# Nanobody design against a Lactococcus Rrf2 family protein

Target, the Rrf2 family protein: MPLSSRFTIALHILSLLGTKDKEKMTSQLMAASIGVNPVVVRKVLGHLKTADIITVKRGQGGASIAKTPENITYFDVYRAVEVVPKAGLFNFHNNPNPACVVGKNIHAILDDDLAHAQETFESFLKTKTIAQLLDKTNQYIQD

Starting nanobody, numbered sequentially along its chain: QVQLQESGGGLVQAGGSLRLSCAASGNTRLFYLMGWYRQAPGKEREFVAAINIYGNTQYADSVKGRFTISRDNAKNTVYLQMNSLKPEDTAVYYCASIIFGYWGQGTQVTVSS

Predicted structure:
Amino acid sequence: MPLSSRFTIALHILSLLGTKDKEKMTSQLMAASIGVNPVVVRKVLGHLKTADIITVKRGQGGASIAKTPENITYFDVYRAVEVVPKAGLFNFHNNPNPACVVGKNIHAILDDDLAHAQETFESFLKTKTIAQLLDKTNQYIQD
Amino acid sequence: QVQLQESGGGLVQAGGSLRLSCAASGNTRLFYLMGWYRQAPGKEREFVAAINIYGNTQYADSVKGRFTISRDNAKNTVYLQMNSLKPEDTAVYYCASIIFGYWGQGTQVTVSS
């Protein structure tokens, strides 16, 4: 599953967990809400638990957002669901033509631009918090 | 503010079919994830089926292949088509707005052998 899908699924899970007075939000009910297989939800929940973004209550099957959602950024969530370390947004094609001046040198030509784009993306995610996600969710319901 | 009204329950013989309806009114943002639960006498309420606003569904294992949940968003109505009914399906069936914990009053389904 693409990193972008795992990221949006994780944010959807966190918005469900942040809704007050819900109980027994099972992985099956989360899956119904998101429109994915419950196995996918359980896998993403596992990543979020390993990263200490959520806690799981023993004996009830419940999950909760960690105590301080103001301190959990979208970047923390992005990193939690990234199964390949430091994969980022961009994958180089692996076999540039070495007989072509462009193909021979394509890493030197593009690396700075792609690194800058990656840094901009990550910096933006660091400015967004799970507290902001939950506030937006509650405001949408009330409006 | 939210009202959920079930209909379509009744008495049916084993192997028969019923179709339940749930008319929802109020803040439509609360109808994103709708579903059916059921409760037999002396038992805990149990999940039956759920459907999101885009039509994605989940079912309890005990009803898969026999029950179909659907919705008509223009009418704010959720349906449960129940086929191949068994006596163990006998229960009060409740419509729910699952995330926000709103419930209907329930409709009785009785399946006789």

All structures and binding effects described here are computed predictions, not measurements.

## Round 1: L33Y and F100H

In the binder, CDR1 residue L33 packs against target A32 and S33, and CDR3 residue F100 against target T19 and I141. The predicted effect of L33Y with F100H is strongly unfavorable for binding. No reliable pose emerges. Tyrosine may crowd the target helix, or the more polar histidine may suit I141 poorly.

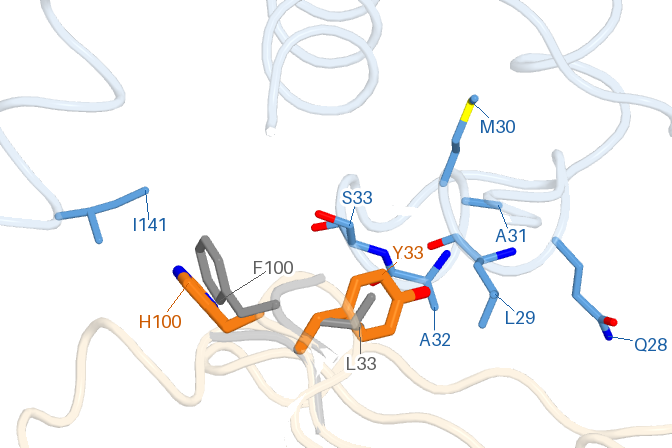
F100H and L33Y overlaid on the earlier pose near target A32, S33 and I141, with old side chains gray, new ones orange and target residues blue. Only one of the repeated predictions is pictured each time, with dashes for its possible hydrogen bonds; the text goes by what most predictions agree on, which may be fewer bonds.

## Round 2: I99L and G101T

In CDR3, I99 touches target L16 and T19, while G101 has no consistent partner. I99L with G101T yields a binder predicted to grip more firmly than the baseline, and both mutations are kept.

L99 retains target L16. T101 hydrogen-bonds backbone to backbone with target D21 and also bonds to the E23 backbone. Binder I98 gains a backbone bond to E23, while binder L30 and Y37 reach target I141 and E23, respectively. Replacing flexible glycine may steady CDR3 along this target loop, though neither mutation is tested alone.

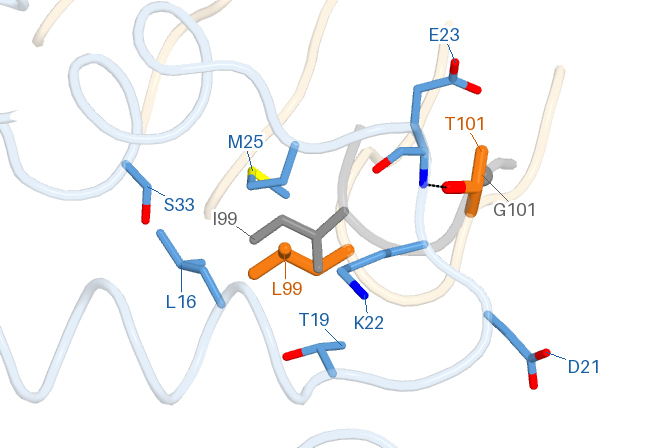
I99L and G101T beside target L16, T19, D21 and E23.

## Round 3: L33F and Y59K

Binder L33 rests on target A32 and S33, and the backbone of CDR2 residue Y59 bonds to target Q28. With L33F and Y59K in place, the binder is predicted to fall far short of the baseline. Its placement is uncertain. A backbone bond needs no particular side chain, so suspicion leans toward the bulkier ring at 33.

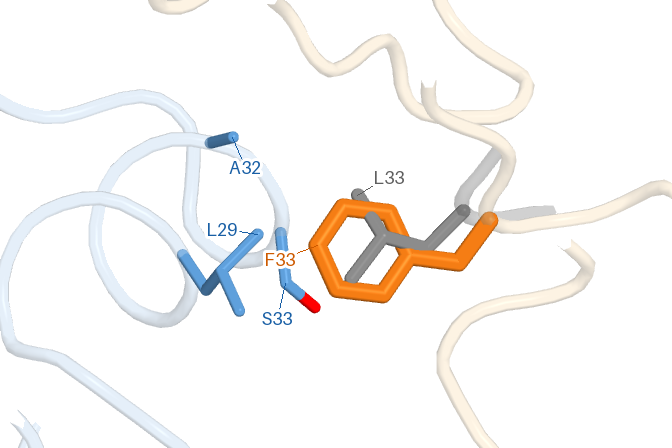
L33F beside target L29, A32 and S33.

## Round 4: Y59F and F100Y

Binder Y59 bonds to target Q28, while F100 now packs against target K20, D21 and I141 and shares a backbone bond with D21. The computed effect of Y59F with F100Y is highly unfavorable for binding.

F59 preserves the Q28 bond. Y100 touches target T19 and I141 but gives up K20 and D21, and binder L30 leaves I141. A looser hold on the target loop may contribute.

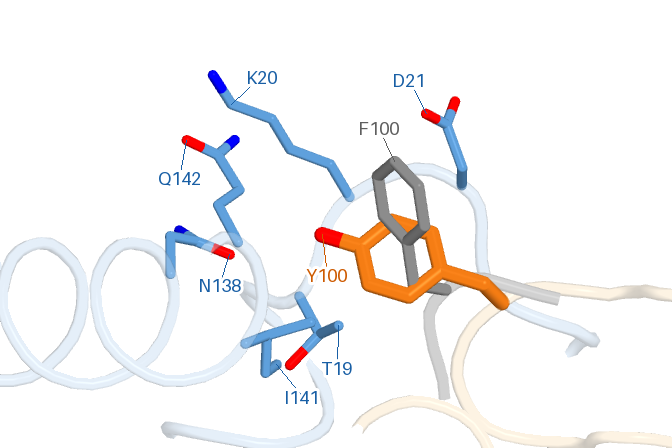
F100Y among target T19, K20, D21 and I141.

## Round 5: L30K and Q58A

CDR1 residue L30 contacts target I141, and CDR2 residue Q58 lies across target Q28, A31, A32 and P38. L30K with Q58A gives a binder expected to hold far less firmly than the baseline. No dependable complex is modelled. Lysine brings charge to a nonpolar contact, and alanine is probably too short to cover the same surface as glutamine.

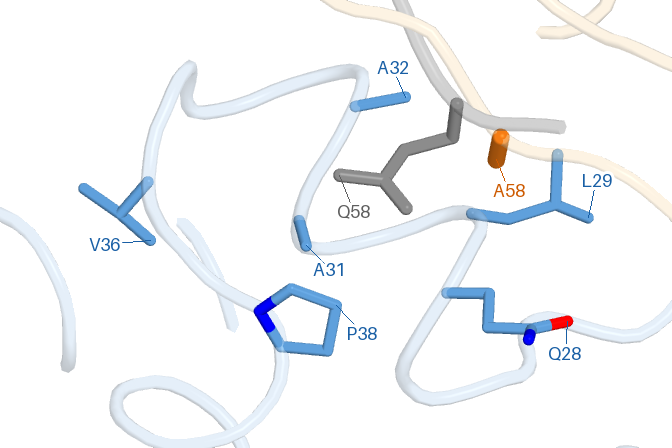
Q58A facing target Q28, A31, A32 and P38.

## Round 6: L30W, N56E and L99S

Binder L30, N56 and L99 touch target I141, G35 and L16, respectively. With L30W, N56E and L99S, the binder is predicted to underperform the baseline badly. The pose is unresolved, leaving added bulk at 30, new charge at 56 and lost hydrophobic surface at 99 all as possible causes.

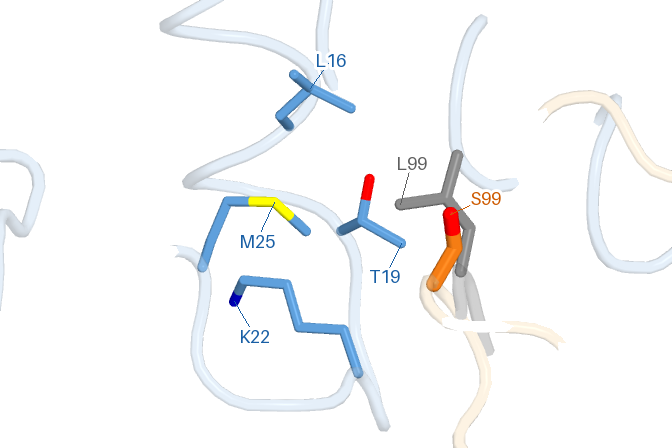
L99S overlaid on the earlier pose near target L16 and T19.

## Round 7: L33F, Q58A and I98V

Binder L33 and Q58 flank target A32, while CDR3 residue I98 packs against target L29 and bonds to the E23 backbone. The predicted effect of L33F, Q58A and I98V is sharply unfavorable for binding. There is no trustworthy pose. Enlarging one side chain and shortening the others may spoil the fit along the target helix.

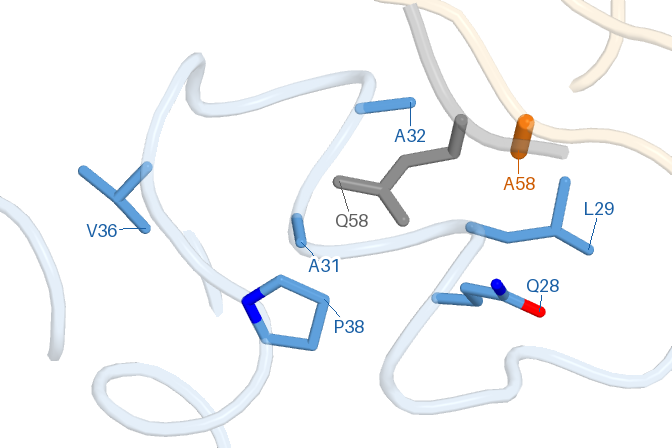
Q58A near target Q28, A31, A32 and P38.

## Round 8: L30I and T101Y

Binder L30 meets target I141, and T101 bonds to the backbones of target D21 and E23. L30I with T101Y yields a much weaker predicted grip than the baseline. The model settles on no clear arrangement. Tyrosine is the more drastic change and may not fit where threonine lies close to the loop.

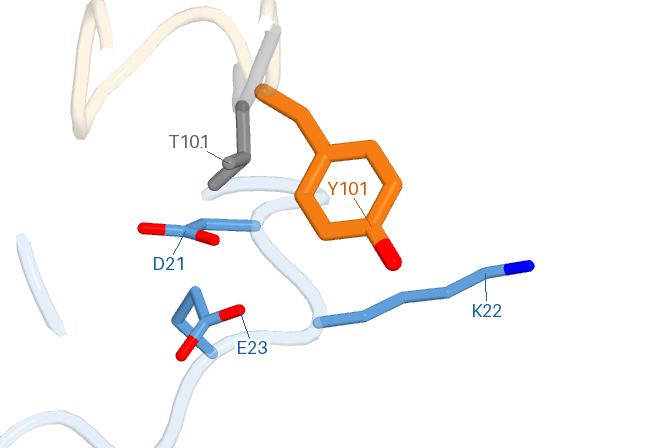
T101Y beside target D21, K22 and E23.

## Round 9: N52S and L99H

CDR2 residue N52 bonds to the backbones of target A32 and S33, and binder L99 contacts target L16. With N52S and L99H in place, the binder is expected to trail the baseline by a wide margin. Docking is indeterminate. Serine may not reach asparagine's partners, and histidine is a polar substitute in a leucine-to-leucine contact.

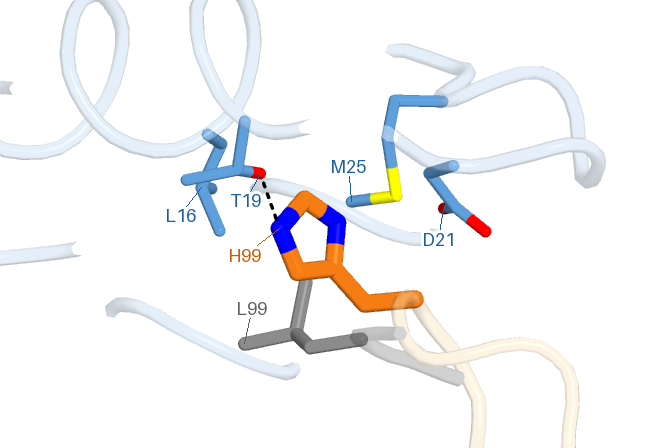
L99H near target L16, T19 and M25.

## Round 10: I98D and F100Y

Binder I98 contacts target E23 and L29, while F100 engages target K20, D21 and I141. The modelled effect of I98D with F100Y is severely unfavorable for binding. No credible pose results. Aspartate would set a negative charge near both hydrophobic L29 and acidic E23, although F100Y also features in the round 4 loss.

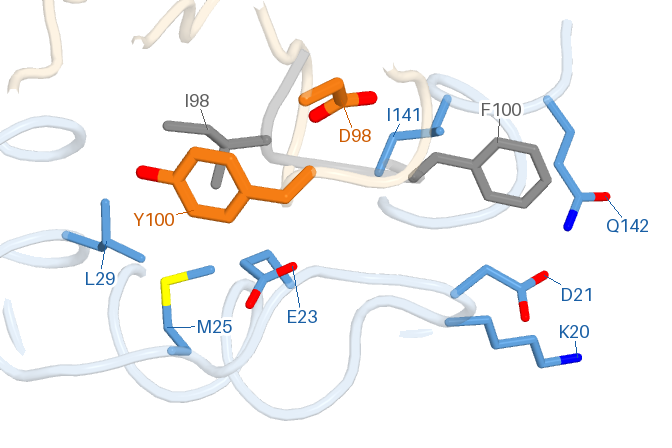
F100Y and I98D overlaid on the earlier pose near target D21, E23, L29 and I141.

## Round 11: L33Q and Q58E

Binder L33 and Q58 both pack against the helix around target A32. L33Q with Q58E produces a binder predicted to grip far more loosely than the baseline. Its position cannot be assigned with confidence. Both mutations add polarity against a largely nonpolar patch, which may make burial costly.

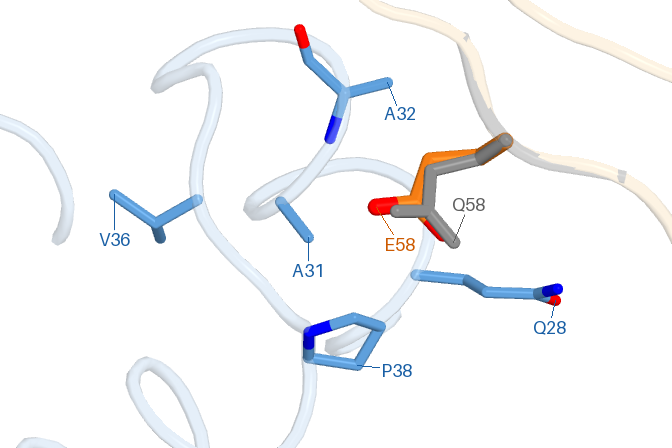
Q58E overlaid on the earlier pose near target Q28, A31, A32 and P38.

## Round 12: Y32F, Y59Q and F100W

CDR1 residue Y32 has no stable contact in this baseline, binder Y59 bonds to target Q28, and F100 spans target K20, D21 and I141. With Y32F, Y59Q and F100W, the binder is predicted to outperform the baseline, and all three are carried forward.

F32 packs against target S33, Q59 keeps the Q28 bond, and W100 keeps the D21 backbone bond while covering target I141 and Q142. Binder R29 gains a bond to the target D143 backbone and L99 reaches target T19, although binder L30 and Y37 lose their contacts. Broader coverage of the target's C-terminal end may explain the gain.

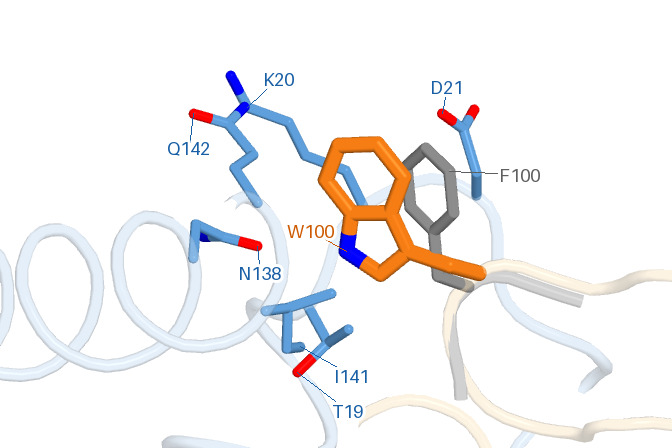
F100W among target D21, I141 and Q142.

## Round 13: N52S and N56S

Binder N52 bonds to the backbones of target A32 and S33, and N56 rests on target G35. The predicted effect of N52S with N56S is unfavorable for binding.

S52 only grazes its former partners, and binder F32 loses target S33. S56 bonds to the target A32 backbone, apparently without compensating. Asparagine's longer reach probably matters at 52.

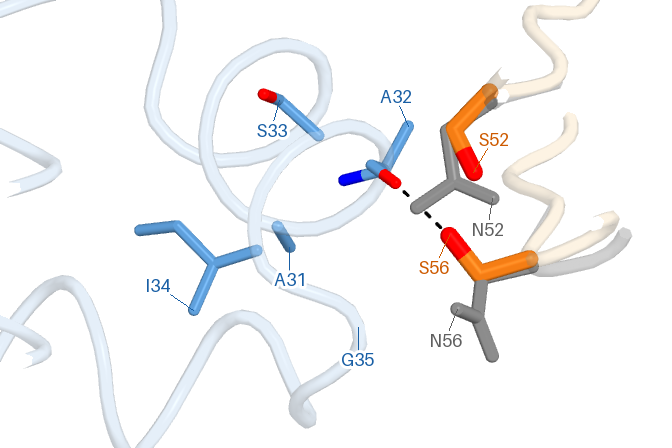
N52S and N56S beside target A32, S33 and G35.

## Round 14: F32D and L99F

Binder F32 contacts target S33, and L99 contacts target L16 and T19. F32D with L99F yields a binder expected to hold much less tightly than the baseline. No convincing pose is found. Aspartate removes the ring that covers S33, while phenylalanine may be too large for leucine's place.

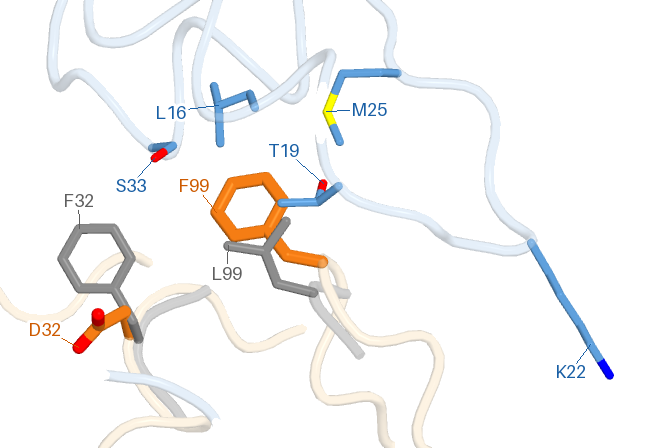
L99F and F32D near target L16, T19 and S33.

## Round 15: F32Y and L99Y

Binder F32 again starts against target S33, and L99 against target L16 and T19. With F32Y and L99Y in place, the binder is predicted to perform far below the baseline.

Y32 adds a bond to the S33 backbone, and Y99 contacts target L16, T137 and I141. However, binder W100 and T101 both lose their backbone bonds to target D21. The large ring at 99 may pull CDR3 away from that loop.

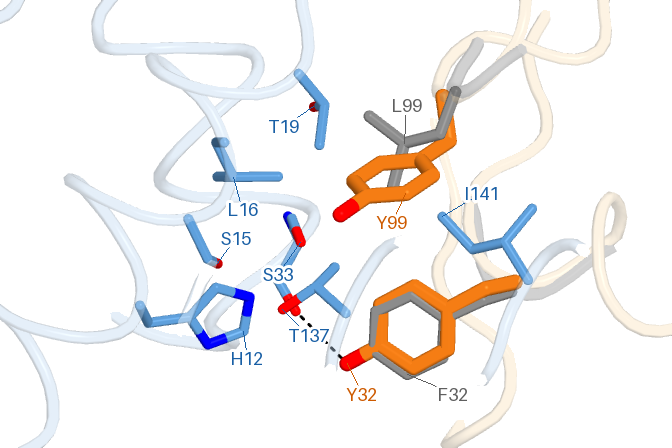
L99Y and F32Y with target L16, S33, T137 and I141.

## Round 16: R29I and N56H

CDR1 residue R29 packs against target Y140 and D143 and bonds to their backbones, while binder N56 touches target G35. The computed effect of R29I with N56H is unfavorable for binding.

H56 retains G35, and I29 packs against target Y140 and I141, but its side chain cannot hydrogen-bond. Packing also shifts around binder L30, F32, N52 and W100. The added nonpolar contacts seem not to replace arginine's bonds.

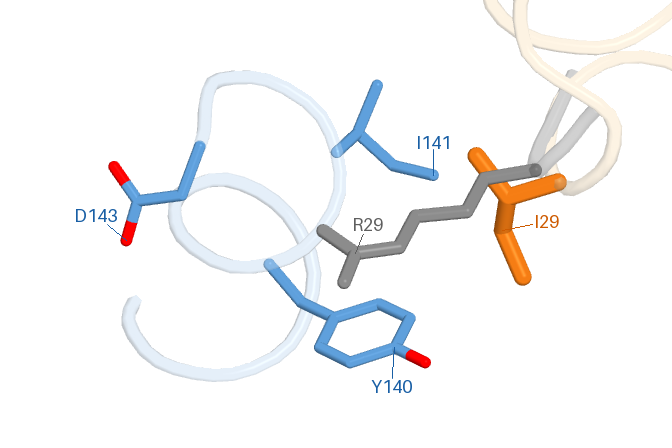
R29I beside target Y140, I141 and D143.

## Round 17: F32Y and W100R

Binder F32 touches target S33, while W100 bonds to the target D21 backbone and covers I141 and Q142. F32Y with W100R gives a binder predicted to grip more firmly than the baseline, and both are kept.

Y32 bonds to the S33 backbone, and R100 trades tryptophan's contacts for a salt bridge with D21. Binder Q1, N27 and L30 gain contacts with target D143, Q142 and I141, respectively, while R29 releases D143. Charge pairing plausibly helps, but its share cannot be separated from that of the restored tyrosine.

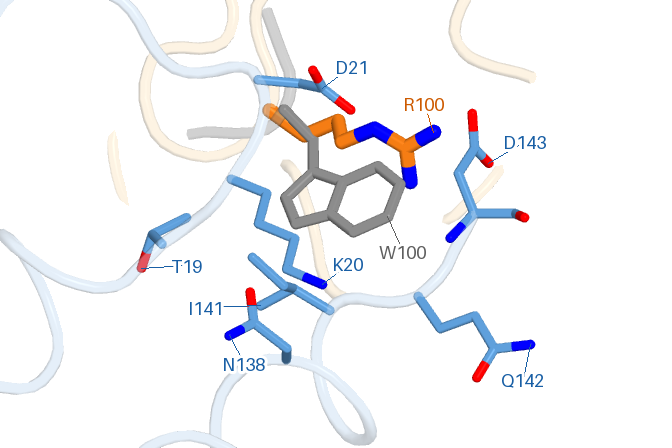
W100R near target D21, I141, Q142 and D143.

## What the target favors

The round 17 design is the best overall, with a confidently modelled interface and far better predicted binding than the start. Its net mutations are Y59Q, I99L, F100R and G101T.

Final sequence: QVQLQESGGGLVQAGGSLRLSCAASGNTRLFYLMGWYRQAPGKEREFVAAINIYGNTQQADSVKGRFTISRDNAKNTVYLQMNSLKPEDTAVYYCASILRTYWGQGTQVTVSS

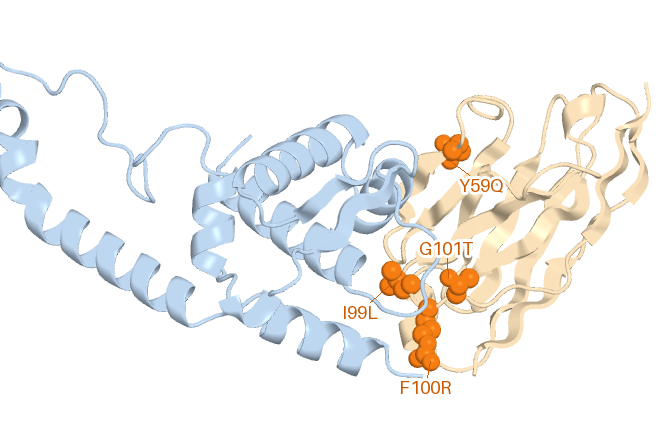
The final complex, with the target pale blue, the binder pale orange and side chains that differ from the start as orange spheres.

Along the target's Q28–S33 helix, the predictions favor binder tyrosine at 32 and asparagine at 52 for bonds to the target backbone, with leucine at 33, glutamine at 58 and isoleucine at 98 for packing. Binder position 59 bonds through its backbone and accepts glutamine.

At the target's acidic D21–E23 loop, they favor close backbone pairing with CDR3, compact threonine at binder position 101 and arginine at 100. At the target's C-terminal end, binder R29 supplies a hydrogen bond to Y140 and L30 a hydrophobic contact with I141.

The predictions disfavor variants with rings at binder positions 33, 99 or 101, acids at 32, 58 or 98, or shorter side chains at 52 or 58. Leucine remains the preferred residue at 99, although it has no steady contact in the final model. Because every round combines mutations, these preferences are inferences from groups of changes.